Nanobody design against the trigger factor PPIase domain

The target was the FKBP-type peptidyl-prolyl isomerase (PPIase) domain of trigger factor from Nitratiruptor sp. The site was a hydrophobic patch of phenylalanines bordered by loops, and the binder was a 119-residue nanobody (VHH). All structures and outcomes here were computed, and no affinity was measured.

Target sequence: GDLVVIDFKGTLEDGSEIEGGSAQNFELRLGSGQFIPGFEEQVEGMKKGETKTIEVTFPEDYPNKELAGKKANFEVTLHTIKEKEKI

Starting design: EVQLLESGGGLVQPGGSLRLSCAASGRIEDLYRVAWFRQAPGKERELVSEIRSNGRINYADSVKGRFTISRDNSKNTLYLQMNSLKPEDTAVYYCNADDYEGPRLFDYWGQGTLVTVSS

Folding the sequences together gives this model.
Amino acid sequence: GDLVVIDFKGTLEDGSEIEGGSAQNFELRLGSGQFIPGFEEQVEGMKKGETKTIEVTFPEDYPNKELAGKKANFEVTLHTIKEKEKI
Amino acid sequence: EVQLLESGGGLVQPGGSLRLSCAASGRIEDLYRVAWFRQAPGKERELVSEIRSNGRINYADSVKGRFTISRDNSKNTLYLQMNSLKPEDTAVYYCNADDYEGPRLFDYWGQGTLVTVSS
């Protein structure tokens, strides 16, 4: 998939911030499996400069009990597409 | 980021035993999941055994009763004790670990250690 540069900030449904749930200028290869299920799929197709709030659910067996099974909202900004899908 | 280094592979006769070690550069107890995989010539890589975040241990059916996975948190080392080895166990064995930070998943692999079971 494409290599993109994004910002993201995650909060739980109660509004609390997710530890380690935010970053700026993060380089992400879409489809690489670097994020919990549902995250990368919702970033797919975003346009340069677009901000989108996506909802994902942490797996029930996630090691962090405060996150396991919970829904979270991530505000994602796509800054640029550095590389379109290779070969 | 976690570096994994396997050791303990070698040539062994059928019925023999080997113990594989995987040294980790970070705290192995903080990892989401630690595992051994293997890849035989011409086959896909397959899970051999794992220790999950809740401590549950799983084995592939082909190795149950013969292999034992364990870890030593004080040495940051994952082990695979392989007993009653068969020619079918011949493969490159890989140490694997998963970690997390918030919503992010990390996947780490060692370079592999060769086990050959042959008379």

Numbering is sequential along each chain and follows no antibody scheme. In the starting model, the binder's CDR3 lay across target F8, F26, F35, F58 and F74, between the Q34–I36 and Y62–N64 loop segments. CDR1 and CDR2 reached target P63. Each mutant was made from the working design, the best so far, and compared with it.

Mutant 1. Y32K, G102Y and L105W replaced a CDR1 tyrosine resting on target P63, a CDR3 glycine whose backbone hydrogen-bonded to target Y62, and a CDR3 leucine against target F35, I36 and Y62. Together they were predicted to leave a poorer binder. The mutant could not be placed reliably, so crowding by the two new rings was only a possibility.

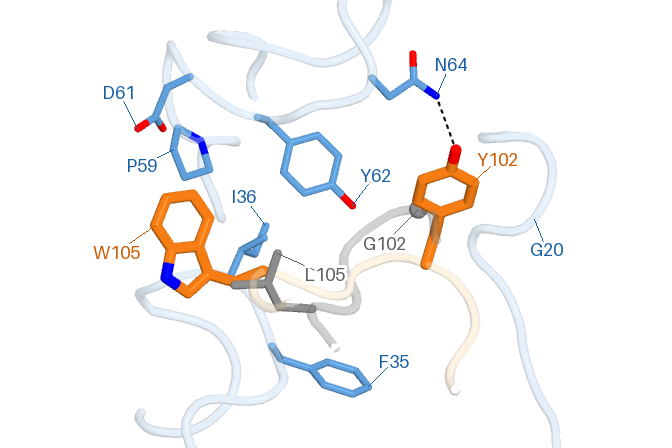
Binder L105W and G102Y with target F35, I36 and Y62, showing old side chains in gray, new ones in orange and target residues in blue. Only one of the repeated predictions is pictured each time, with dashes for its possible hydrogen bonds; a bond that most other predictions lack is treated as absent in the text.

Mutant 2. E101L put leucine in place of a CDR3 glutamate that lay against target G20. The complex was predicted to be less tight than the working design's. Its geometry was uncertain, but this loop edge may have offered leucine little to bury itself against.

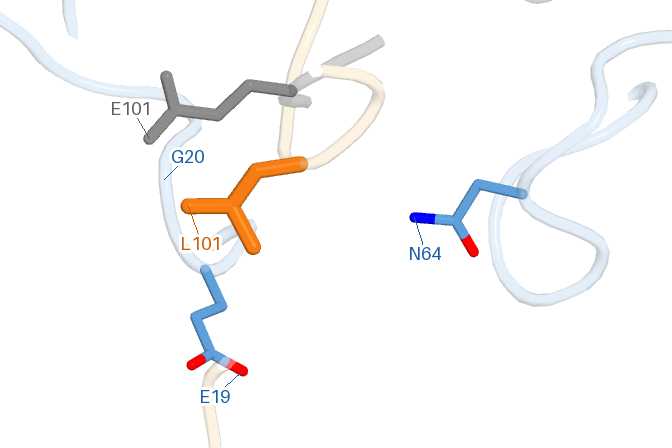
Binder E101L with target E19, G20 and N64.

Mutant 3. S53G removed a CDR2 side chain touching target P63, and E101K reversed the charge beside target G20. P103V replaced a proline seated among target F35, I36, F58 and F74, with a backbone hydrogen bond to I36. Grafting these on loosened the predicted grip. No dependable model emerged, though losing the proline's rigidity was one plausible cause.

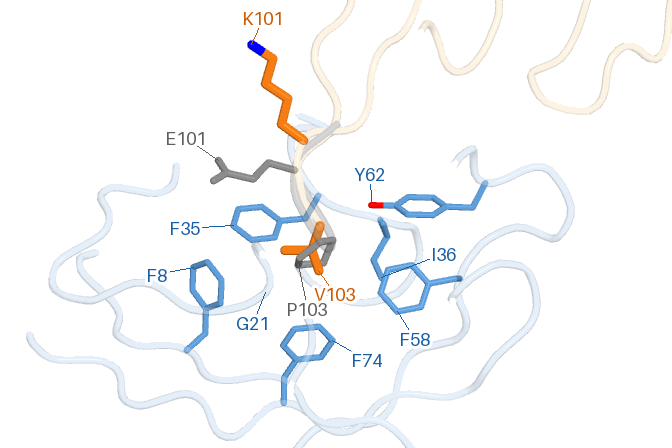
Binder P103V and E101K with target F35, I36, F58 and F74.

Mutant 4. D30Y and D98A replaced aspartates with no lasting target contact, while R104L replaced an arginine lying on target F8, F26 and F35. This mutant was a keeper, predicted to bind better, and all three changes were carried forward. Binder L104 met the same phenylalanines, which plausibly suited a neutral, greasy side chain, although its effect was not isolated. Binder Y100 shifted from target P63 and N64 to I36, and binder P103 traded target F58 for F8.

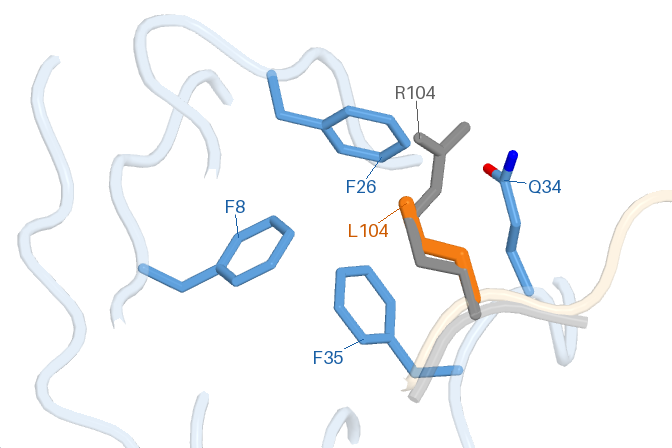
Binder R104L with target F8, F26, Q34 and F35.

Mutant 5. E101T shortened the glutamate, which now only grazed target G20 and Y62. Against the working design, it was predicted to leave a poorer binder. The placement was unreliable, and the faint original contacts did not explain the loss.

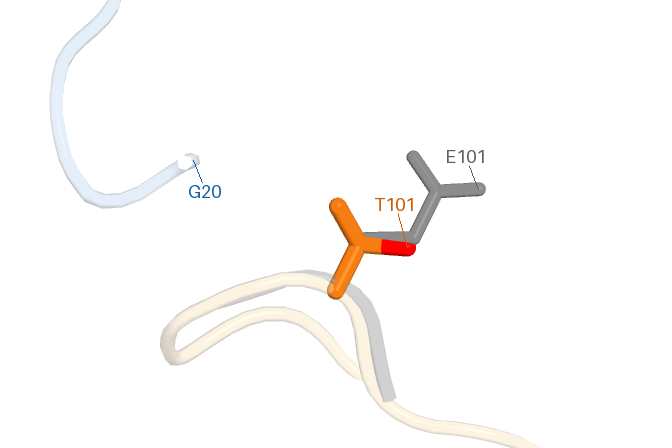
Binder E101T with target G20.

Mutant 6. Y32R, G102H and L105F altered the tyrosine on target P63, the glycine bonded to target Y62 and the leucine whose backbone bonded to target Q34. The modelled complex bound far less tightly than the working design, with no trustworthy arrangement. As in mutant 1, position 102 may have lacked room for a ring, but the other changes could also have been responsible.

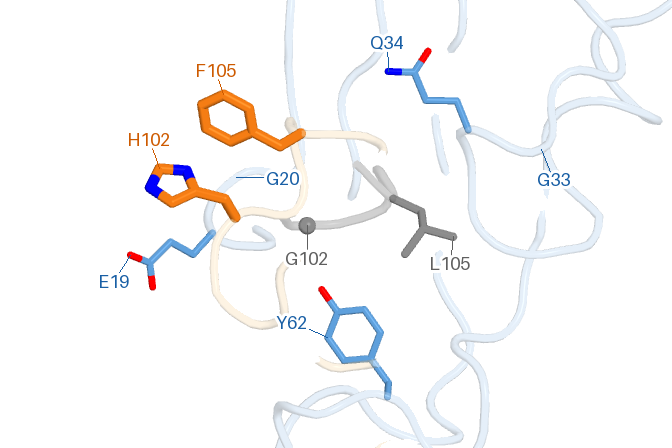
Binder G102H and L105F, laid onto the earlier design's pose, with target G20, Q34 and Y62.

Mutant 7. N54G and R56K changed CDR2, where the asparagine brushed target D61 and the arginine had no stable contact. F106Y added a hydroxyl to a CDR3 ring skimming target Q34. Grafting these on improved the predicted grip, and all three were kept. Binder G54 and K56 made no steady contact, Y106 lightly touched target F26 and Q34, and binder L104 gained target Q34. These small shifts did not clearly account for the gain.

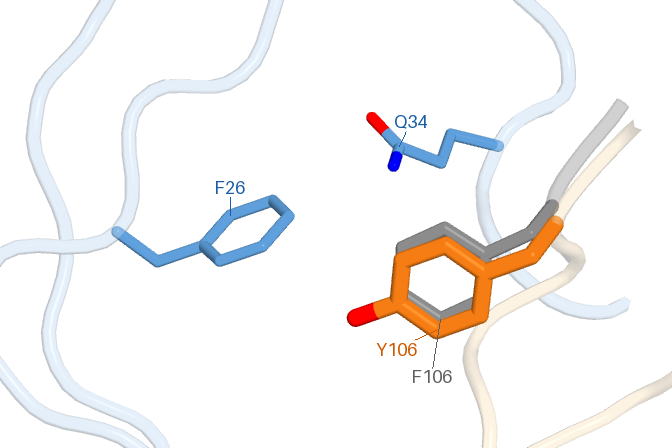
Binder F106Y with target F26 and Q34.

Mutant 8. S53R replaced a serine now hydrogen-bonded to the backbone of target D61. D99Y replaced an aspartate grazing target P63, and G102W the glycine bonded to target Y62. The mutant was dropped, with much worse predicted binding. It had no convincing placement, and bulk at either hydrogen-bonding position may have disrupted the fit.

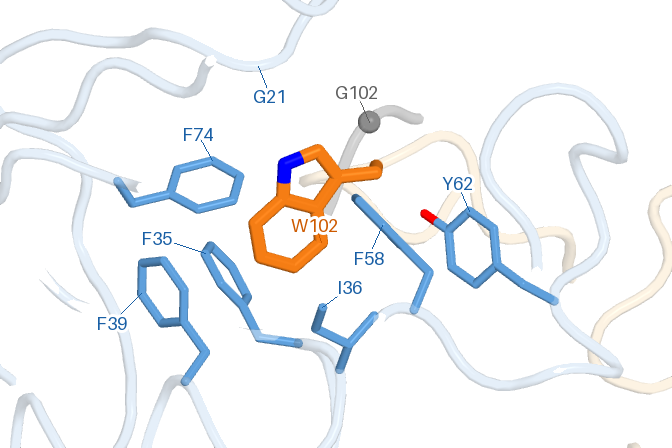
Binder G102W with target F35, I36, F58, Y62 and F74.

Mutant 9. Y32L replaced the ring against target D61 and P63, and R52G removed a CDR2 arginine that formed a salt bridge with D61. L104F enlarged the leucine on target F8, F26, Q34 and F35. The result was predicted to be a far poorer binder. Its position was unresolved, but glycine could not have kept the salt bridge, which may have contributed.

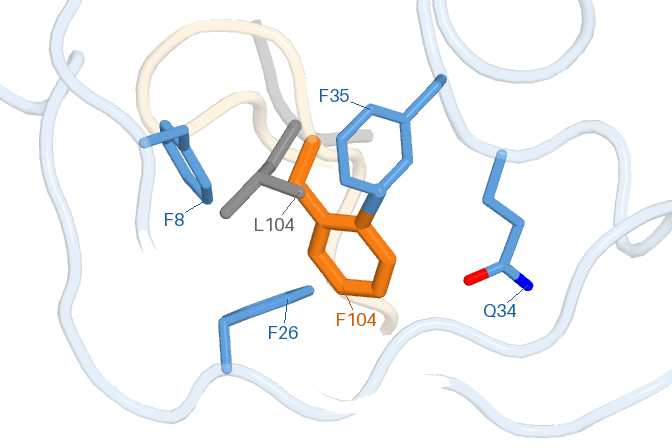
Binder L104F with target F8, F26, Q34 and F35.

Mutant 10. Y30L replaced a tyrosine just touching target P63, G102N the glycine bonded to target Y62, and L104Y the leucine on the target's phenylalanines. The complex was expected to be much weaker than the working design's. With no reliable model, the loss could not be assigned to any one change.

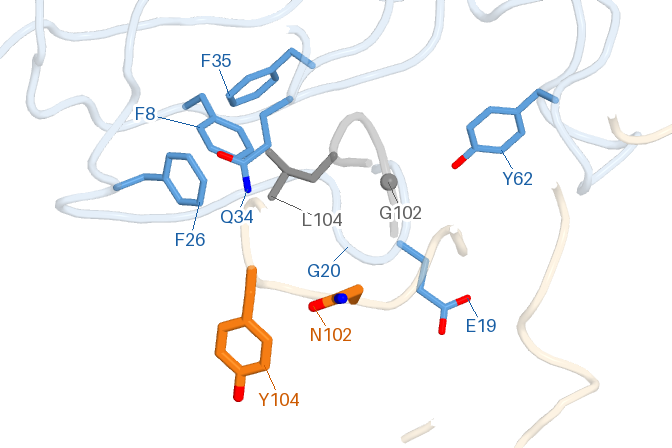
Binder L104Y and G102N, laid onto the earlier design's pose, with target F8, F26, F35 and Y62.

Mutant 11. E101R reversed the charge of the glutamate grazing target G20 and Y62. Grafting it onto the working design greatly loosened the predicted grip. The mutant could not be positioned with confidence, and the contacts offered no explanation.

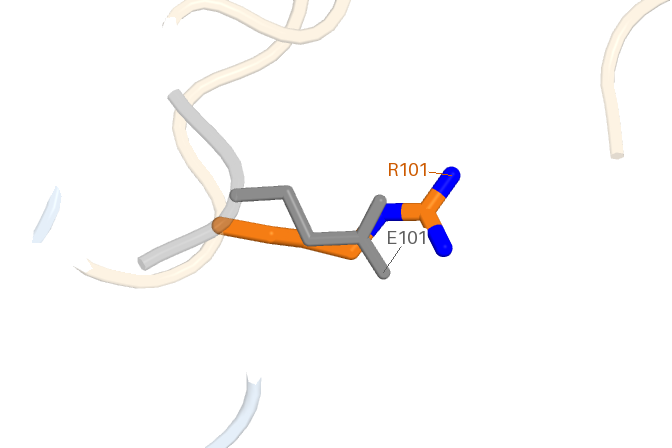
Binder E101R, with no target residue close enough to be drawn.

Mutant 12. L31I and D99E altered residues at the fringe of target P63, and Y100A removed a ring lying against target I36 and Y62. This one was a keeper, with better predicted binding, and all three changes stayed. Binder I31 still grazed target P63, E99 had no steady contact, and A100 sat against target Y62 and P63. Binder Y30 settled onto target P63 and N64, and binder Y32 moved from P63 to target Y62, while binder P103 lost target F8 and L104 lost target Q34. The smaller alanine may have let CDR1 settle against this loop, though it was not tested alone.

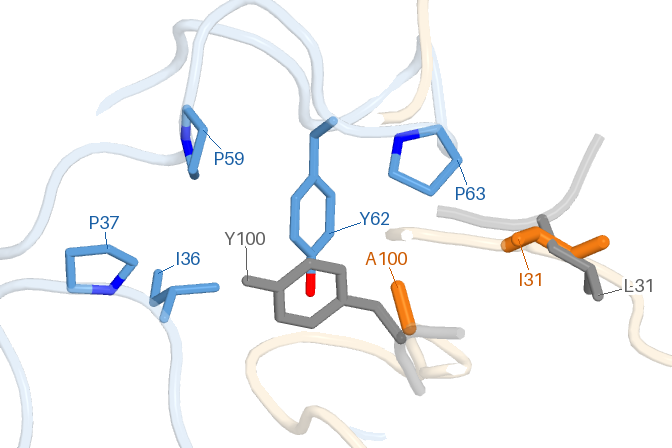
Binder Y100A and L31I with target I36, Y62 and P63.

Mutant 13. Y30W, L104M and L105Y replaced the residues lying, respectively, on target P63 and N64, on target F8, F26 and F35, and on target F35 and Y62. They were predicted to leave a far poorer binder. Binder W30 met target E19 and N64, M104 kept the phenylalanines, and Y105 added side-chain contact with target Q34 and I36. However, binder Y32 slid back from target Y62 to P63, and binder R52 and S53 lost their bonds to target D61. The larger rings may have pushed CDR2 out of position.

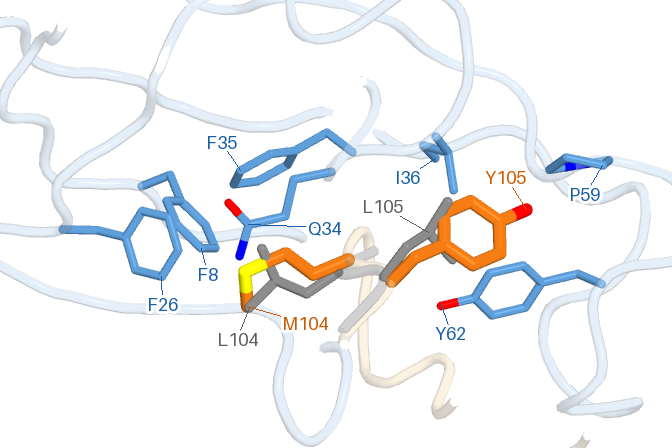
Binder L105Y and L104M with target F26, Q34, F35, I36 and Y62.

Mutant 14. Y30S removed the ring on target P63 and N64, S53R replaced the serine bonded to target D61, and L104N made the residue on the target's phenylalanines polar. The computed complex bound far less tightly than the working design. No dependable placement was found, but each change plausibly sacrificed either hydrophobic contact or a hydrogen bond.

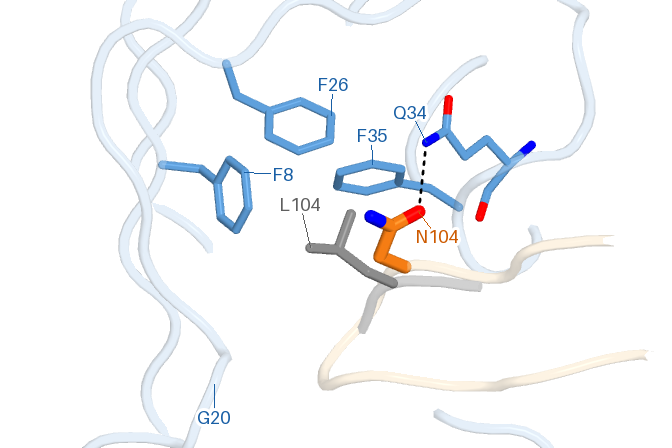
Binder L104N with target F8, F26 and F35.

Mutant 15. G102N alone replaced the glycine whose backbone bonded to target Y62. Grafting it on sharply loosened the predicted grip and left the geometry uncertain. This position probably needed glycine's small size or backbone freedom, which would also fit the losses in mutants carrying tyrosine, histidine or tryptophan there.

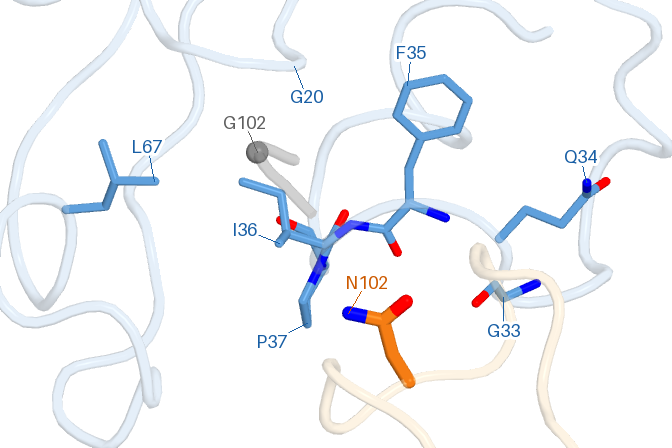
Binder G102N, laid onto the earlier design's pose, with target G20, Q34, F35 and I36.

Mutant 16. E101R again replaced the glutamate grazing target G20 and Y62, now alongside I31, E99 and A100. It was a keeper, predicted to bind better, and joined the working design. The arginine made the same faint contacts, so these did not explain the gain. The contrast with mutant 11 suggested that its effect depended on the surrounding binder residues.

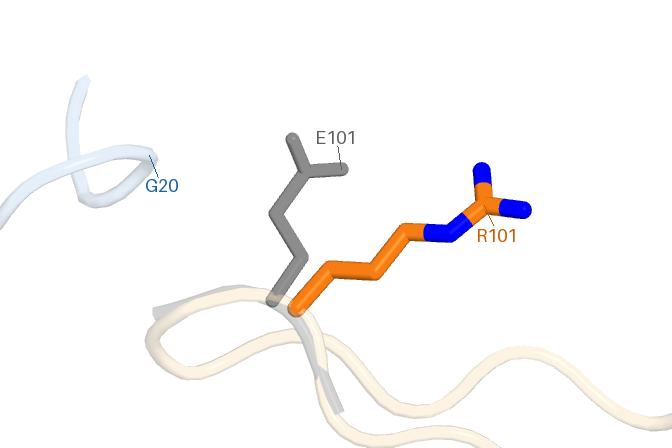
Binder E101R with target G20.

Mutant 17. Y32K replaced the ring on target Y62, P103T the proline among target G21, F35, I36, F58 and F74, and L105R the leucine on target F35 and Y62. Against the working design, they were predicted to leave a much poorer binder. The placement was unreliable, but all three put more polar side chains against hydrophobic surface, a likely cost.

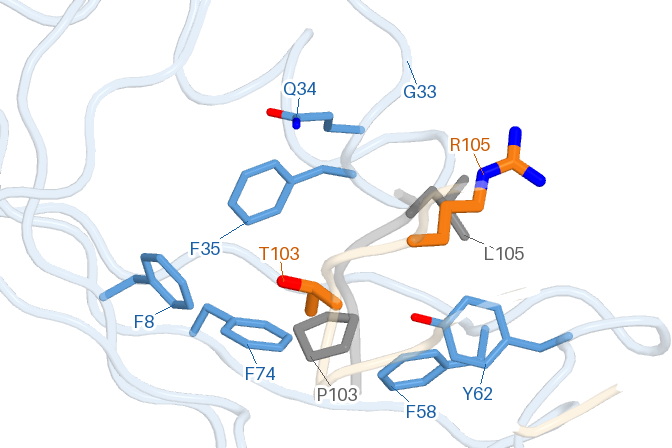
Binder P103T and L105R with target F35, F58, Y62 and F74.

Mutant 18. I31L restored the starting leucine in place of an isoleucine grazing target P63. The complex was predicted to be less tight than the working design's. Leucine also grazed P63, and binder L104 regained target Q34, but binder Y30 lost its seat on target P63 and N64. Isoleucine's branched shape therefore seemed to help position the neighboring tyrosine.

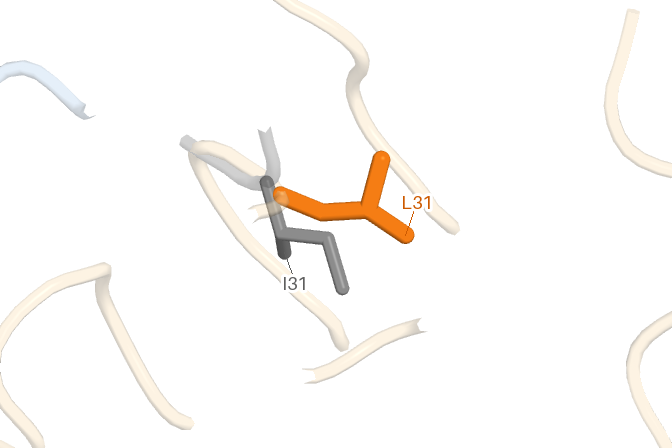
Binder I31L, with no target residue close enough to be drawn.

Mutant 19. S53D replaced the serine bonded to target D61 and touching P63. L104W and L105F enlarged the leucines on target F26 and F35 and on target F35 and Y62. Grafting these on greatly loosened the predicted grip. Binder W104 reached target F8 and F105 added side-chain contact with target Q34 and I36, but D53 only brushed target D61 and binder R52 lost its salt bridge. Repulsion between the aspartates, or displacement by the rings, could have been responsible.

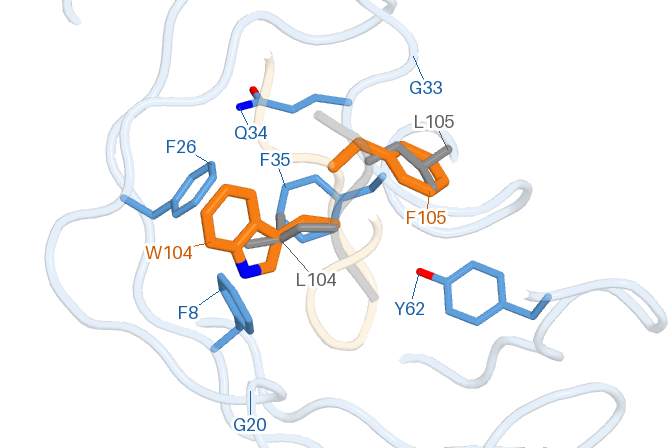
Binder L105F and L104W with target F8, F26, Q34, F35 and Y62.

The best design overall was mutant 16, carrying D30Y, L31I, N54G, R56K, D98A, D99E, Y100A, E101R, R104L and F106Y. It was predicted to bind far better than the starting design, and its modelled interface was moderately confident.

Final design: EVQLLESGGGLVQPGGSLRLSCAASGRIEYIYRVAWFRQAPGKERELVSEIRSGGKINYADSVKGRFTISRDNSKNTLYLQMNSLKPEDTAVYYCNAAEARGPLLYDYWGQGTLVTVSS

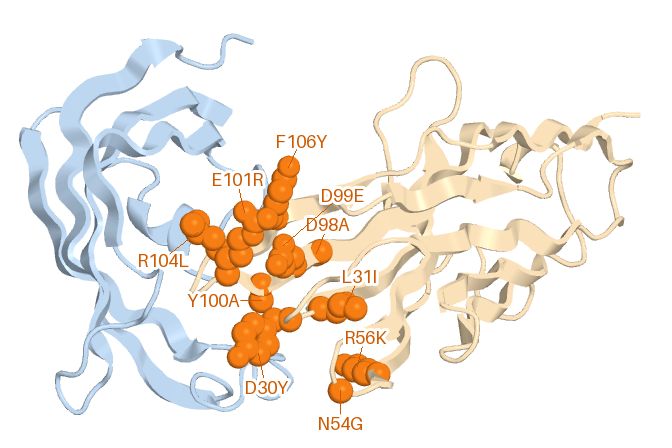
The whole final complex, with the target pale blue, the binder pale orange and side chains that differ from the start as orange spheres.

For this target, the predictions favored a compact, hydrophobic CDR3 tip. Binder G102 bonded to target Y62, P103 sat among target F35, I36, F58 and F74, and leucines at 104 and 105 covered target F26, F35 and Y62. The backbones of P103 and L105 hydrogen-bonded to target I36 and Q34. Along the target's D61–N64 loop, the favored binder had tyrosines at 30 and 32, isoleucine at 31 and a small alanine at 100, with R52 and S53 holding target D61. Arginine at 101 helped only after the changes at 31, 99 and 100.

The predictions argued against adding a side chain at 102, replacing the proline at 103, swapping either leucine for something bulkier or polar, and losing the bonds to target D61. Among these, only position 102 was tested alone, so the rest remained inferences from combined changes.